User: This nanobody is designed against a DNA-packaging protein from Anaerococcus. How does it sit on the target?

Target: MKNAEKIDSLTTLVKQREGILNSVQDEYIKAIVEGVIKELEKQHGISVNLDDMDIFMLIVDMASFRYSNRDSIEGFPKHLEYRLRNFYINKSNDIEGE

Starting design: DVQLVESGGGLVQPGGSLRLSCAASESAFSGYAMAWYRQGPGEQRELVAVIIVDGETLYADSVKGRFTISRDNAKNMVYLLMSNLRPEDTAVYYCNRLYSEPWGQGTQVTVSS

Co-folded model of the target and the binder:
């Protein structure tokens, strides 16, 4: 995990996307954000760079989906899967030296 | 009423600079991350830069190092300083609160020799 301040920023944007004005669920949302980052790293082999707007905004959207569908075990909708696939293809070129 | 007013666009030569301004209502601005988007001819609107209320910024790769987003919370203003402009930066530029539906009219930026 790169930076606690970046995690707080991600949490803030999830709250903005979901229309949440209070801090009651901040730790829950933060845990979802951290889980999405681990999913990208472990399941998709993507080195998460939180200075990259494309990955930052993807994490926000994935975490927002998990938050809104927290009683479901279904996978991400197609539009998120396409964004993830395209990002994975582009990042494979960047991480070849690993 | 939607109160997002973009300004500062114009015709500029490649390599030039422009500073865009966005005047926002309190309800559109206070406590929210704000962003600049752009829409080129025949293209979909794309996110260009984001500024979070704490001042953290994010940029699309195509503009990183050339554009600077900033905000003045006391005046409910968002700015985009654009440097080293290229023809592909030609677009209508919009500011908005992230995840908000009402759009202003935008401001046209044209980069041409």
């Amino acid at each position: 995990m790169k930076n606690a301040e970046k995690i707080d920023s991600l949490t803030t944007l999830v709250k903005q996307r979901e229309g949440i004005l209070n801090s009651v669920q901040d730790e829950y949302i933060k845990a979802i954000v951290e889980g999405v980052i681990k999913e990208l790293e472990k399941q998709h082999g993507i080195s998460v760079n939180l200075d990259d707007m494309d990955i930052f905004m993807l994490i926000v959207d994935m975490a927002s989906f998990r938050y809104s569908n927290r009683d479901s075990i279904e996978g991400f909708p197609k539009h998120l899967e396409y964004r993830l696939r395209n990002f994975y293809i582009n990042k494979s070129n960047d991480i070849e030296g690993e | 009423d939607v109160q997002l007013v973009e300004s500062g666009g114009g015709l500029v030569q490649p390599g030039g600079s422009l500073r865009l301004s966005c005047a926002a209502s309190e309800s559109a601005f206070s406590g929210y991350a704000m962003a600049w988007y752009r829409q080129g001819p025949g293209e979909q609107r794309e996110l260009v830069a984001v500024i979070i209320v704490d001042g953290e910024t994010l940029y699309a790769d195509s503009v990183k190092g050339r554009f600077t987003i900033s905000r003045d919370n006391a005046k409910n203003m968002v700015y985009l300083l654009m440097s080293n402009l290229r023809p592909e930066d030609t677009a209508v530029y919009y500011c908005n609160r992230l995840y908000s539906e009402p759009w202003g009219q935008g401001t046209q930026v044209t980069v041409s020799s």

Advisor: All structures and binding outcomes here are computed, not measured. Numbering is sequential along each chain, without an antibody scheme.

The site is mostly helical. In the binder's CDR1 and CDR3, Tyr32, Ala33, Leu98 and Tyr99 gather around target Gln16. In CDR2, Ile52 rests on target Ser9 and Leu13, Glu56 forms a salt bridge with target Lys6, and Leu58 meets target Met53 and Phe56. Framework Leu47 covers target Met53 and Met57.

User: Quick sanity check on L98F: gain, loss, or wash?

Advisor: A large predicted loss, so the start remains the working design. Like leucine, binder Phe98 touches target Leu13 and Met57 and hydrogen-bonds through its backbone to Gln16. The contacts hardly explain the loss, though the ring may crowd binder Tyr99, which slips off target Gln16 and bonds to target Asp61.

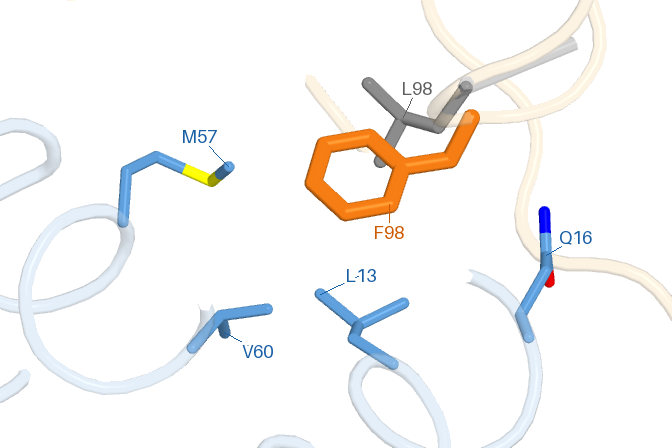
L98F beside target Leu13, Gln16, Met57 and Val60, with the old side chain gray, the new one orange and target residues blue. Only one of the repeated predictions is pictured each time, with dashes for its possible hydrogen bonds; the description keeps to bonds found in a majority of the models.

User: Is Y99D something I'd regret ordering, binding-wise?

Advisor: Probably; predicted binding gets worse, so it is dropped. Binder Tyr99 lies against target Gln16 and Arg17, whereas the short, charged aspartate finds no lasting contact. Binder Leu98 also loses its backbone bond to target Gln16, suggesting that the ring helps seat CDR3.

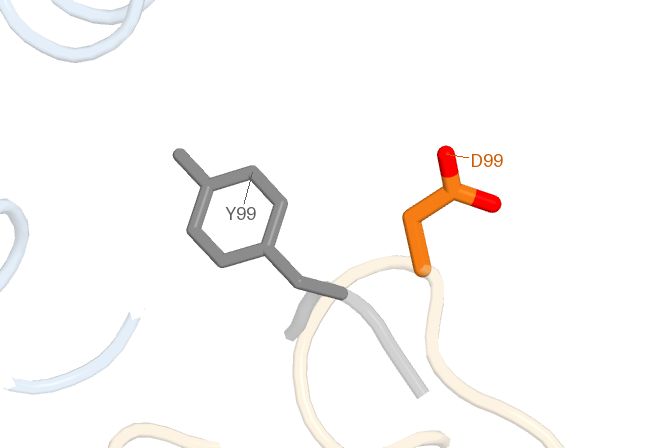
Y99D, with the old binder laid onto the new pose.

User: Does Y32A retain, exceed, or fall short of the working design's binding?

Advisor: It roughly retains it in the prediction, and is not adopted. Alanine only grazes target Gln16, where the tyrosine rests, and binder Glu56 stops packing against target Lys6. This CDR1 ring appears dispensable.

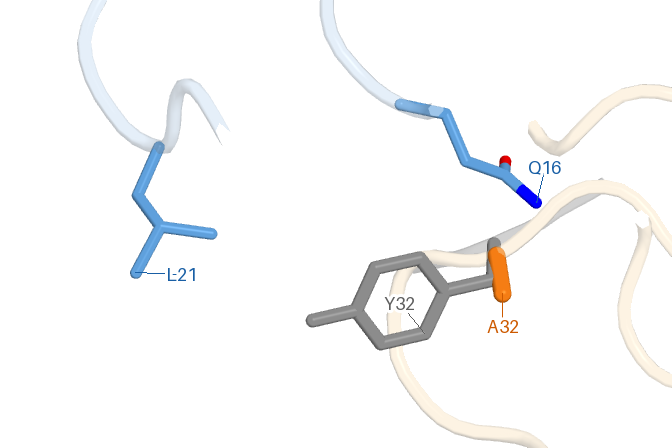
Y32A with target Gln16 and Leu21.

User: Relative to the working design, would D54N be expected to raise or lower binding?

Advisor: Raise it, most likely, and the substitution is carried forward. In CDR2, Asp54 only brushes target Ser9, while Asn54 hydrogen-bonds to it. A neutral amide can donate as well as accept hydrogen bonds, which may suit this spot better than a carboxylate.

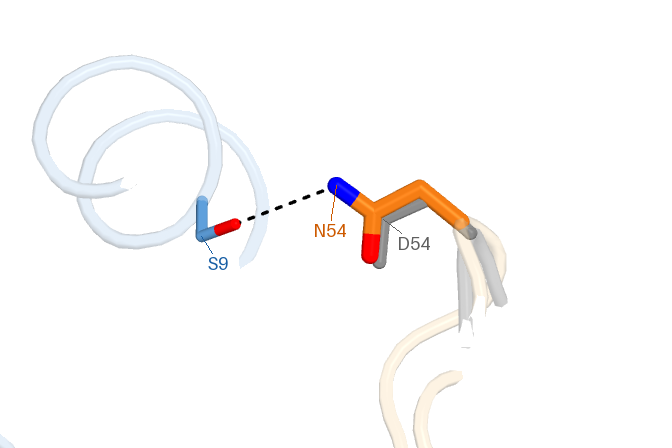
D54N with target Ser9.

User: Would you expect Y32F/E56V/L98N/Y99I to loosen this binder's hold?

Advisor: Yes, the modelled hold loosens greatly, and the set is discarded. Binder Phe32 still meets target Gln16, but Val56 lacks glutamate's hydrogen bond to target Ser9. In CDR3, Asn98 gives up target Leu13 and Met57, and Ile99 has no stable partner. Lost hydrophobic packing is a plausible cause, though no substitution can be blamed alone.

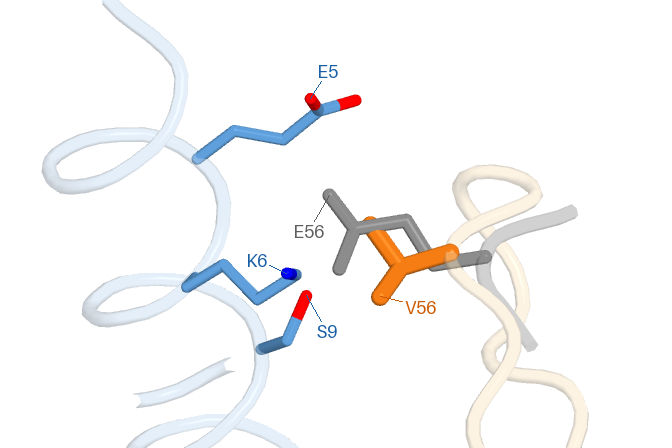
E56V with target Glu5, Lys6 and Ser9.

User: Does E56F/Y59H enhance binding?

Advisor: Yes, it enhances predicted binding, and both substitutions join the working design. Binder Phe56 gives up the hydrogen bond to target Ser9 but stays against Lys6 and reaches the target's own Phe56. Binder position 59 only skims target Met53 either way. The meeting of aromatic rings is the likelier explanation, although this step does not isolate it.

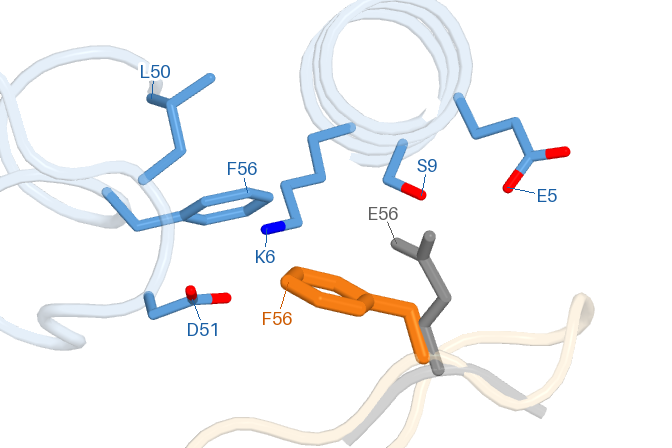
E56F with target Glu5, Lys6, Ser9 and Phe56.

User: Quick check on F56I/L98N: gain, loss, or wash?

Advisor: A large predicted loss, so neither is kept. In the working design, binder Phe56 lies on target Lys6 and Phe56, and binder Leu98 on target Leu13 and Met57. The variant cannot be placed reliably, so there are no new contacts to explain the result.

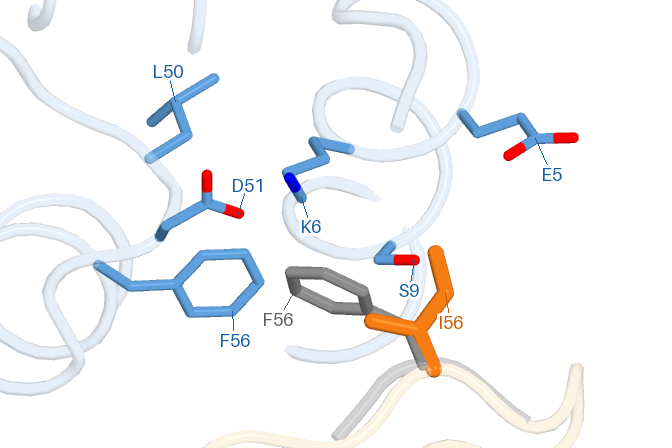
F56I with target Glu5, Lys6, Ser9 and Phe56.

User: Would I regret ordering A33G?

Advisor: Not really; predicted binding is about unchanged, and Ala33 stays. This CDR1 residue bonds to target Gln16 through its backbone, which glycine can do too. Binder Leu98 loses touch with target Met57 at no evident cost.

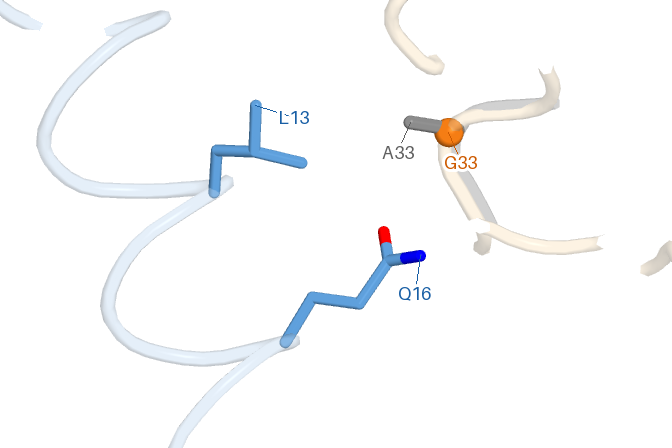
A33G with target Leu13 and Gln16.

User: Determine whether Y99F retains, exceeds, or falls short of the working design's binding.

Advisor: It is predicted to retain it, so the working design is unchanged. Binder Phe99 keeps tyrosine's contacts with target Gln16 and Arg17 and adds Leu13, Met57 and Val60. The hydroxyl seems unnecessary, but the wider hydrophobic contact brings no clear gain.

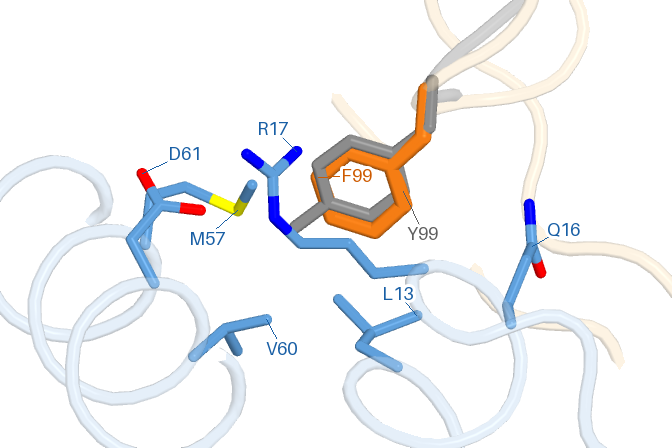
Y99F with target Leu13, Gln16, Arg17, Met57 and Val60.

User: Would Y32N/I52F/L98V/Y99F be expected to raise or lower binding?

Advisor: Raise it, most likely, and all four are carried forward. Binder Phe52 keeps isoleucine's contacts with target Ser9 and Leu13 and extends to target Phe56. The smaller Val98 holds target Leu13 and Gln16 but releases Met57, which binder Phe99 now covers. Binder Asn32 stays on target Gln16.

Elsewhere, binder Asn54 gains a bond to the backbone of target Glu5, and binder Arg97 settles against target Gln16. The rings may fill the hydrophobic surface better, but the credit belongs to the combination.

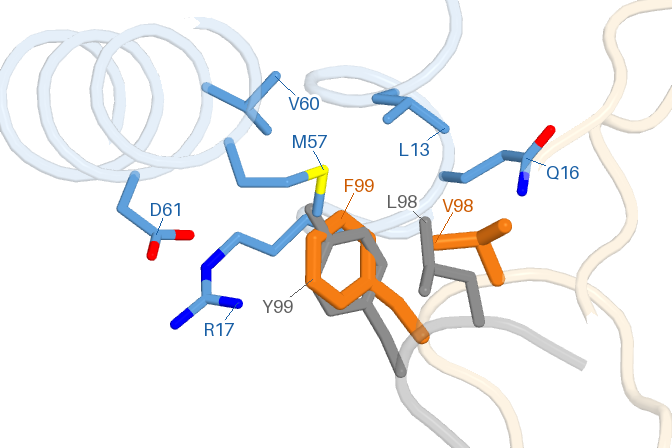
Y99F and L98V with target Leu13, Gln16, Arg17, Met57 and Val60.

User: Would you expect F52S/F56T to loosen the hold?

Advisor: Yes, the computed hold loosens sharply, so both rings stay. Serine and threonine each hydrogen-bond to target Ser9, but neither reaches target Phe56, and binder position 52 also leaves target Leu13. Small polar groups apparently cannot make up for the nonpolar surface the rings bury.

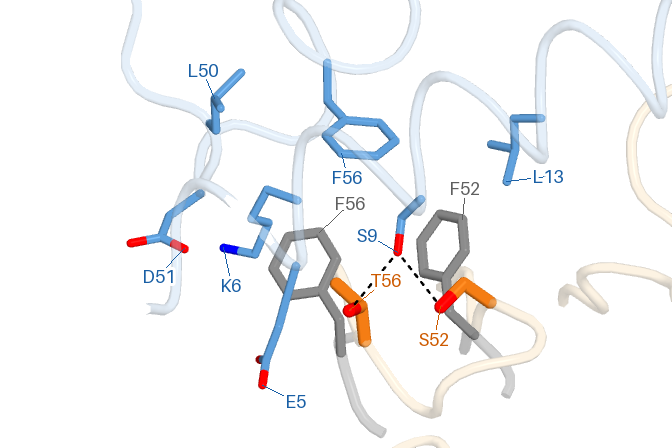
F56T and F52S with target Lys6, Ser9, Leu13 and Phe56.

User: Does A33S/F56M/L58H/F99W enhance binding?

Advisor: No, it greatly reduces predicted binding and is set aside. It alters binder Ala33 at target Gln16, binder Phe56 and Leu58 around target Phe56, and binder Phe99 over target Leu13, Met57 and Val60. No dependable pose emerges, so the cause remains unresolved.

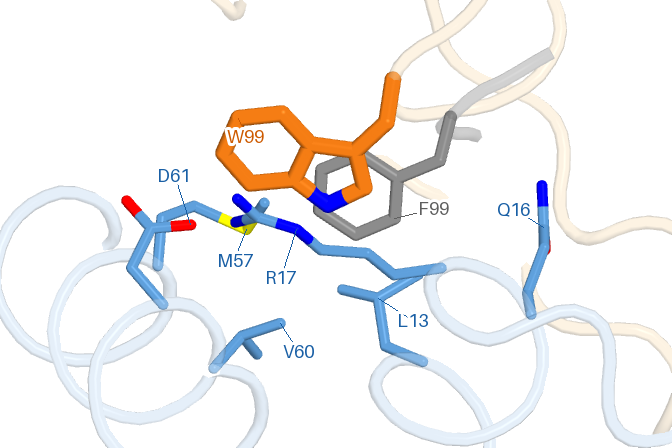
F99W with target Leu13, Gln16, Arg17, Met57 and Val60.

User: And F52Y/G55S/F56L/F99W: gain, loss, or wash?

Advisor: A large predicted loss, and nothing is kept. The binder's interface phenylalanines are replaced along with Gly55, which only grazes target Met1, and the new pose is too uncertain to read. Trp99 also appears in the previous step and may be too bulky, but it is never tested alone.

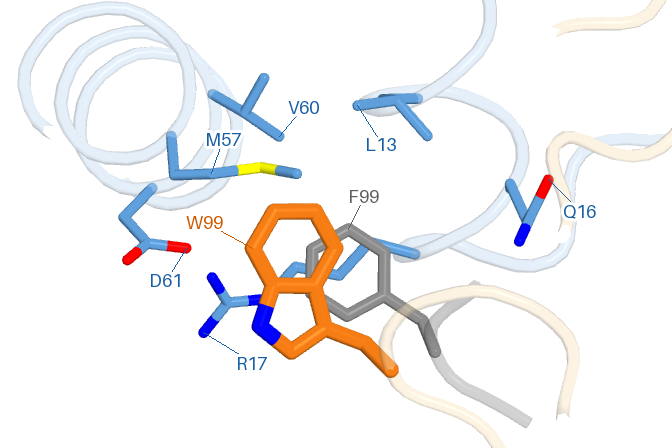
F99W with target Leu13, Gln16, Arg17, Met57 and Val60.

User: Is N32F/F56M something I'd regret ordering?

Advisor: Probably; computed binding gets worse, so the working design stands. Binder Phe32 still meets target Gln16, and Met56 keeps the ring's partners except target Met1. However, binder Asn54 loses its bonds to target Glu5 and Ser9, and binder Arg97 leaves target Gln16. A flexible methionine may brace CDR2 less well, though Phe32 could contribute.

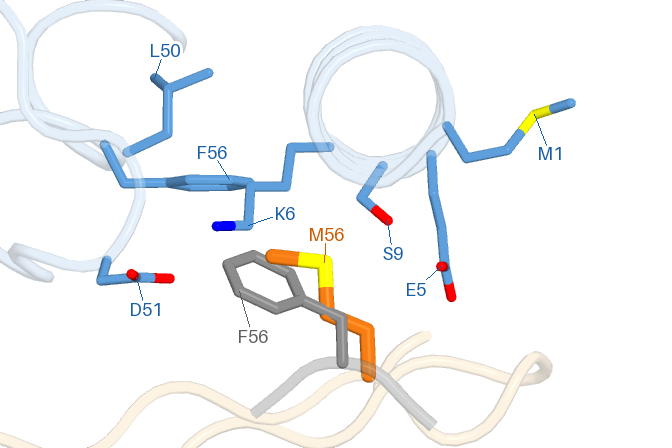
F56M with target Met1, Lys6, Ser9 and Phe56.

User: Does G31S/F56E retain, exceed, or fall short of the working design's binding?

Advisor: It falls short in the prediction and is dropped. In CDR1, Ser31 brushes target Gln16, where glycine makes no lasting contact. Binder Glu56 trades the ring's packing for a salt bridge with target Lys6, but sits against the like-charged Glu5. Binder Asn54 and Arg97 lose their contacts again. These costs seem to outweigh the salt bridge.

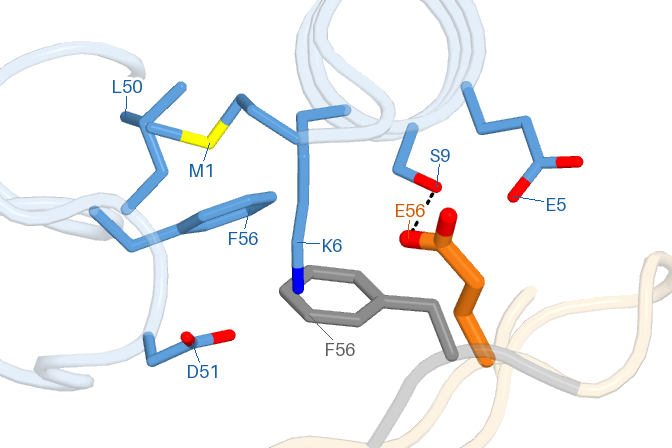
F56E with target Met1, Glu5, Lys6, Ser9 and Phe56.

User: Relative to the working design, would F52N raise or lower binding?

Advisor: It is expected to lower it greatly, so Phe52 stays. Asparagine hydrogen-bonds to target Ser9 but abandons target Leu13 and Phe56. Binder Val98 also loses target Leu13, binder Asn54 loses target Glu5, and binder Arg97 loses target Gln16. This lone substitution suggests that the ring supports both CDR2 and CDR3.

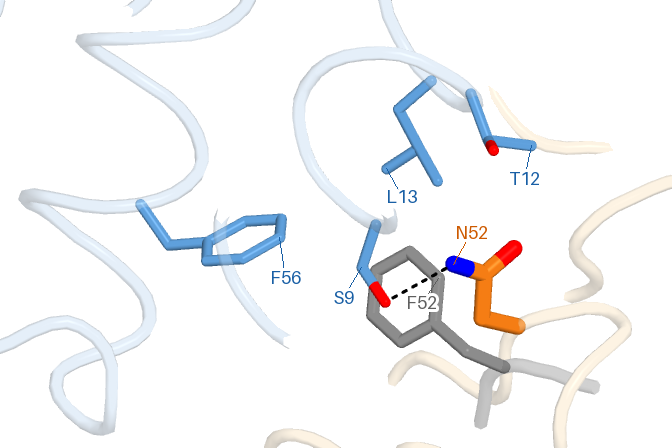
F52N with target Ser9, Thr12, Leu13 and Phe56.

User: Which design comes out best overall?

Advisor: The one carrying Y32N/I52F/D54N/E56F/Y59H/L98V/Y99F. Its predicted binding is far better than the start's, and its interface is modelled with confidence.

Final design: DVQLVESGGGLVQPGGSLRLSCAASESAFSGNAMAWYRQGPGEQRELVAVIFVNGFTLHADSVKGRFTISRDNAKNMVYLLMSNLRPEDTAVYYCNRVFSEPWGQGTQVTVSS

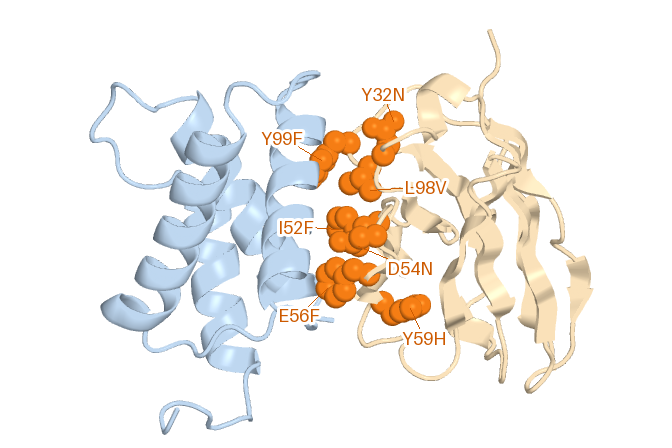
The whole final complex, with the target pale blue, the binder pale orange and side chains that differ from the start as orange spheres.

User: What does this target want from a binder?

Advisor: The predictions favor hydrophobic cover over target Leu13, Phe56, Met57 and Val60, edged with hydrogen bonds. In the binder's CDR2, that means phenylalanine at 52, asparagine at 54 to bond with target Ser9 and Glu5, and phenylalanine at 56, although 56 only ever changes alongside other positions. In CDR3, they favor leucine or valine at 98 and phenylalanine or tyrosine at 99. The binder's backbone at 33 and 98 holds target Gln16, while binder Leu47 and Leu58 cover target Met53. Binder position 32 needs no ring.

They argue against small polar residues at binder position 52, phenylalanine at 98 and aspartate at 99. From combined substitutions only, they also disfavor asparagine at 98, tryptophan at 99 and giving up the ring at 56. Once the CDR2 rings are in place, the predictions favor keeping their packing over trading it for a hydrogen bond or salt bridge.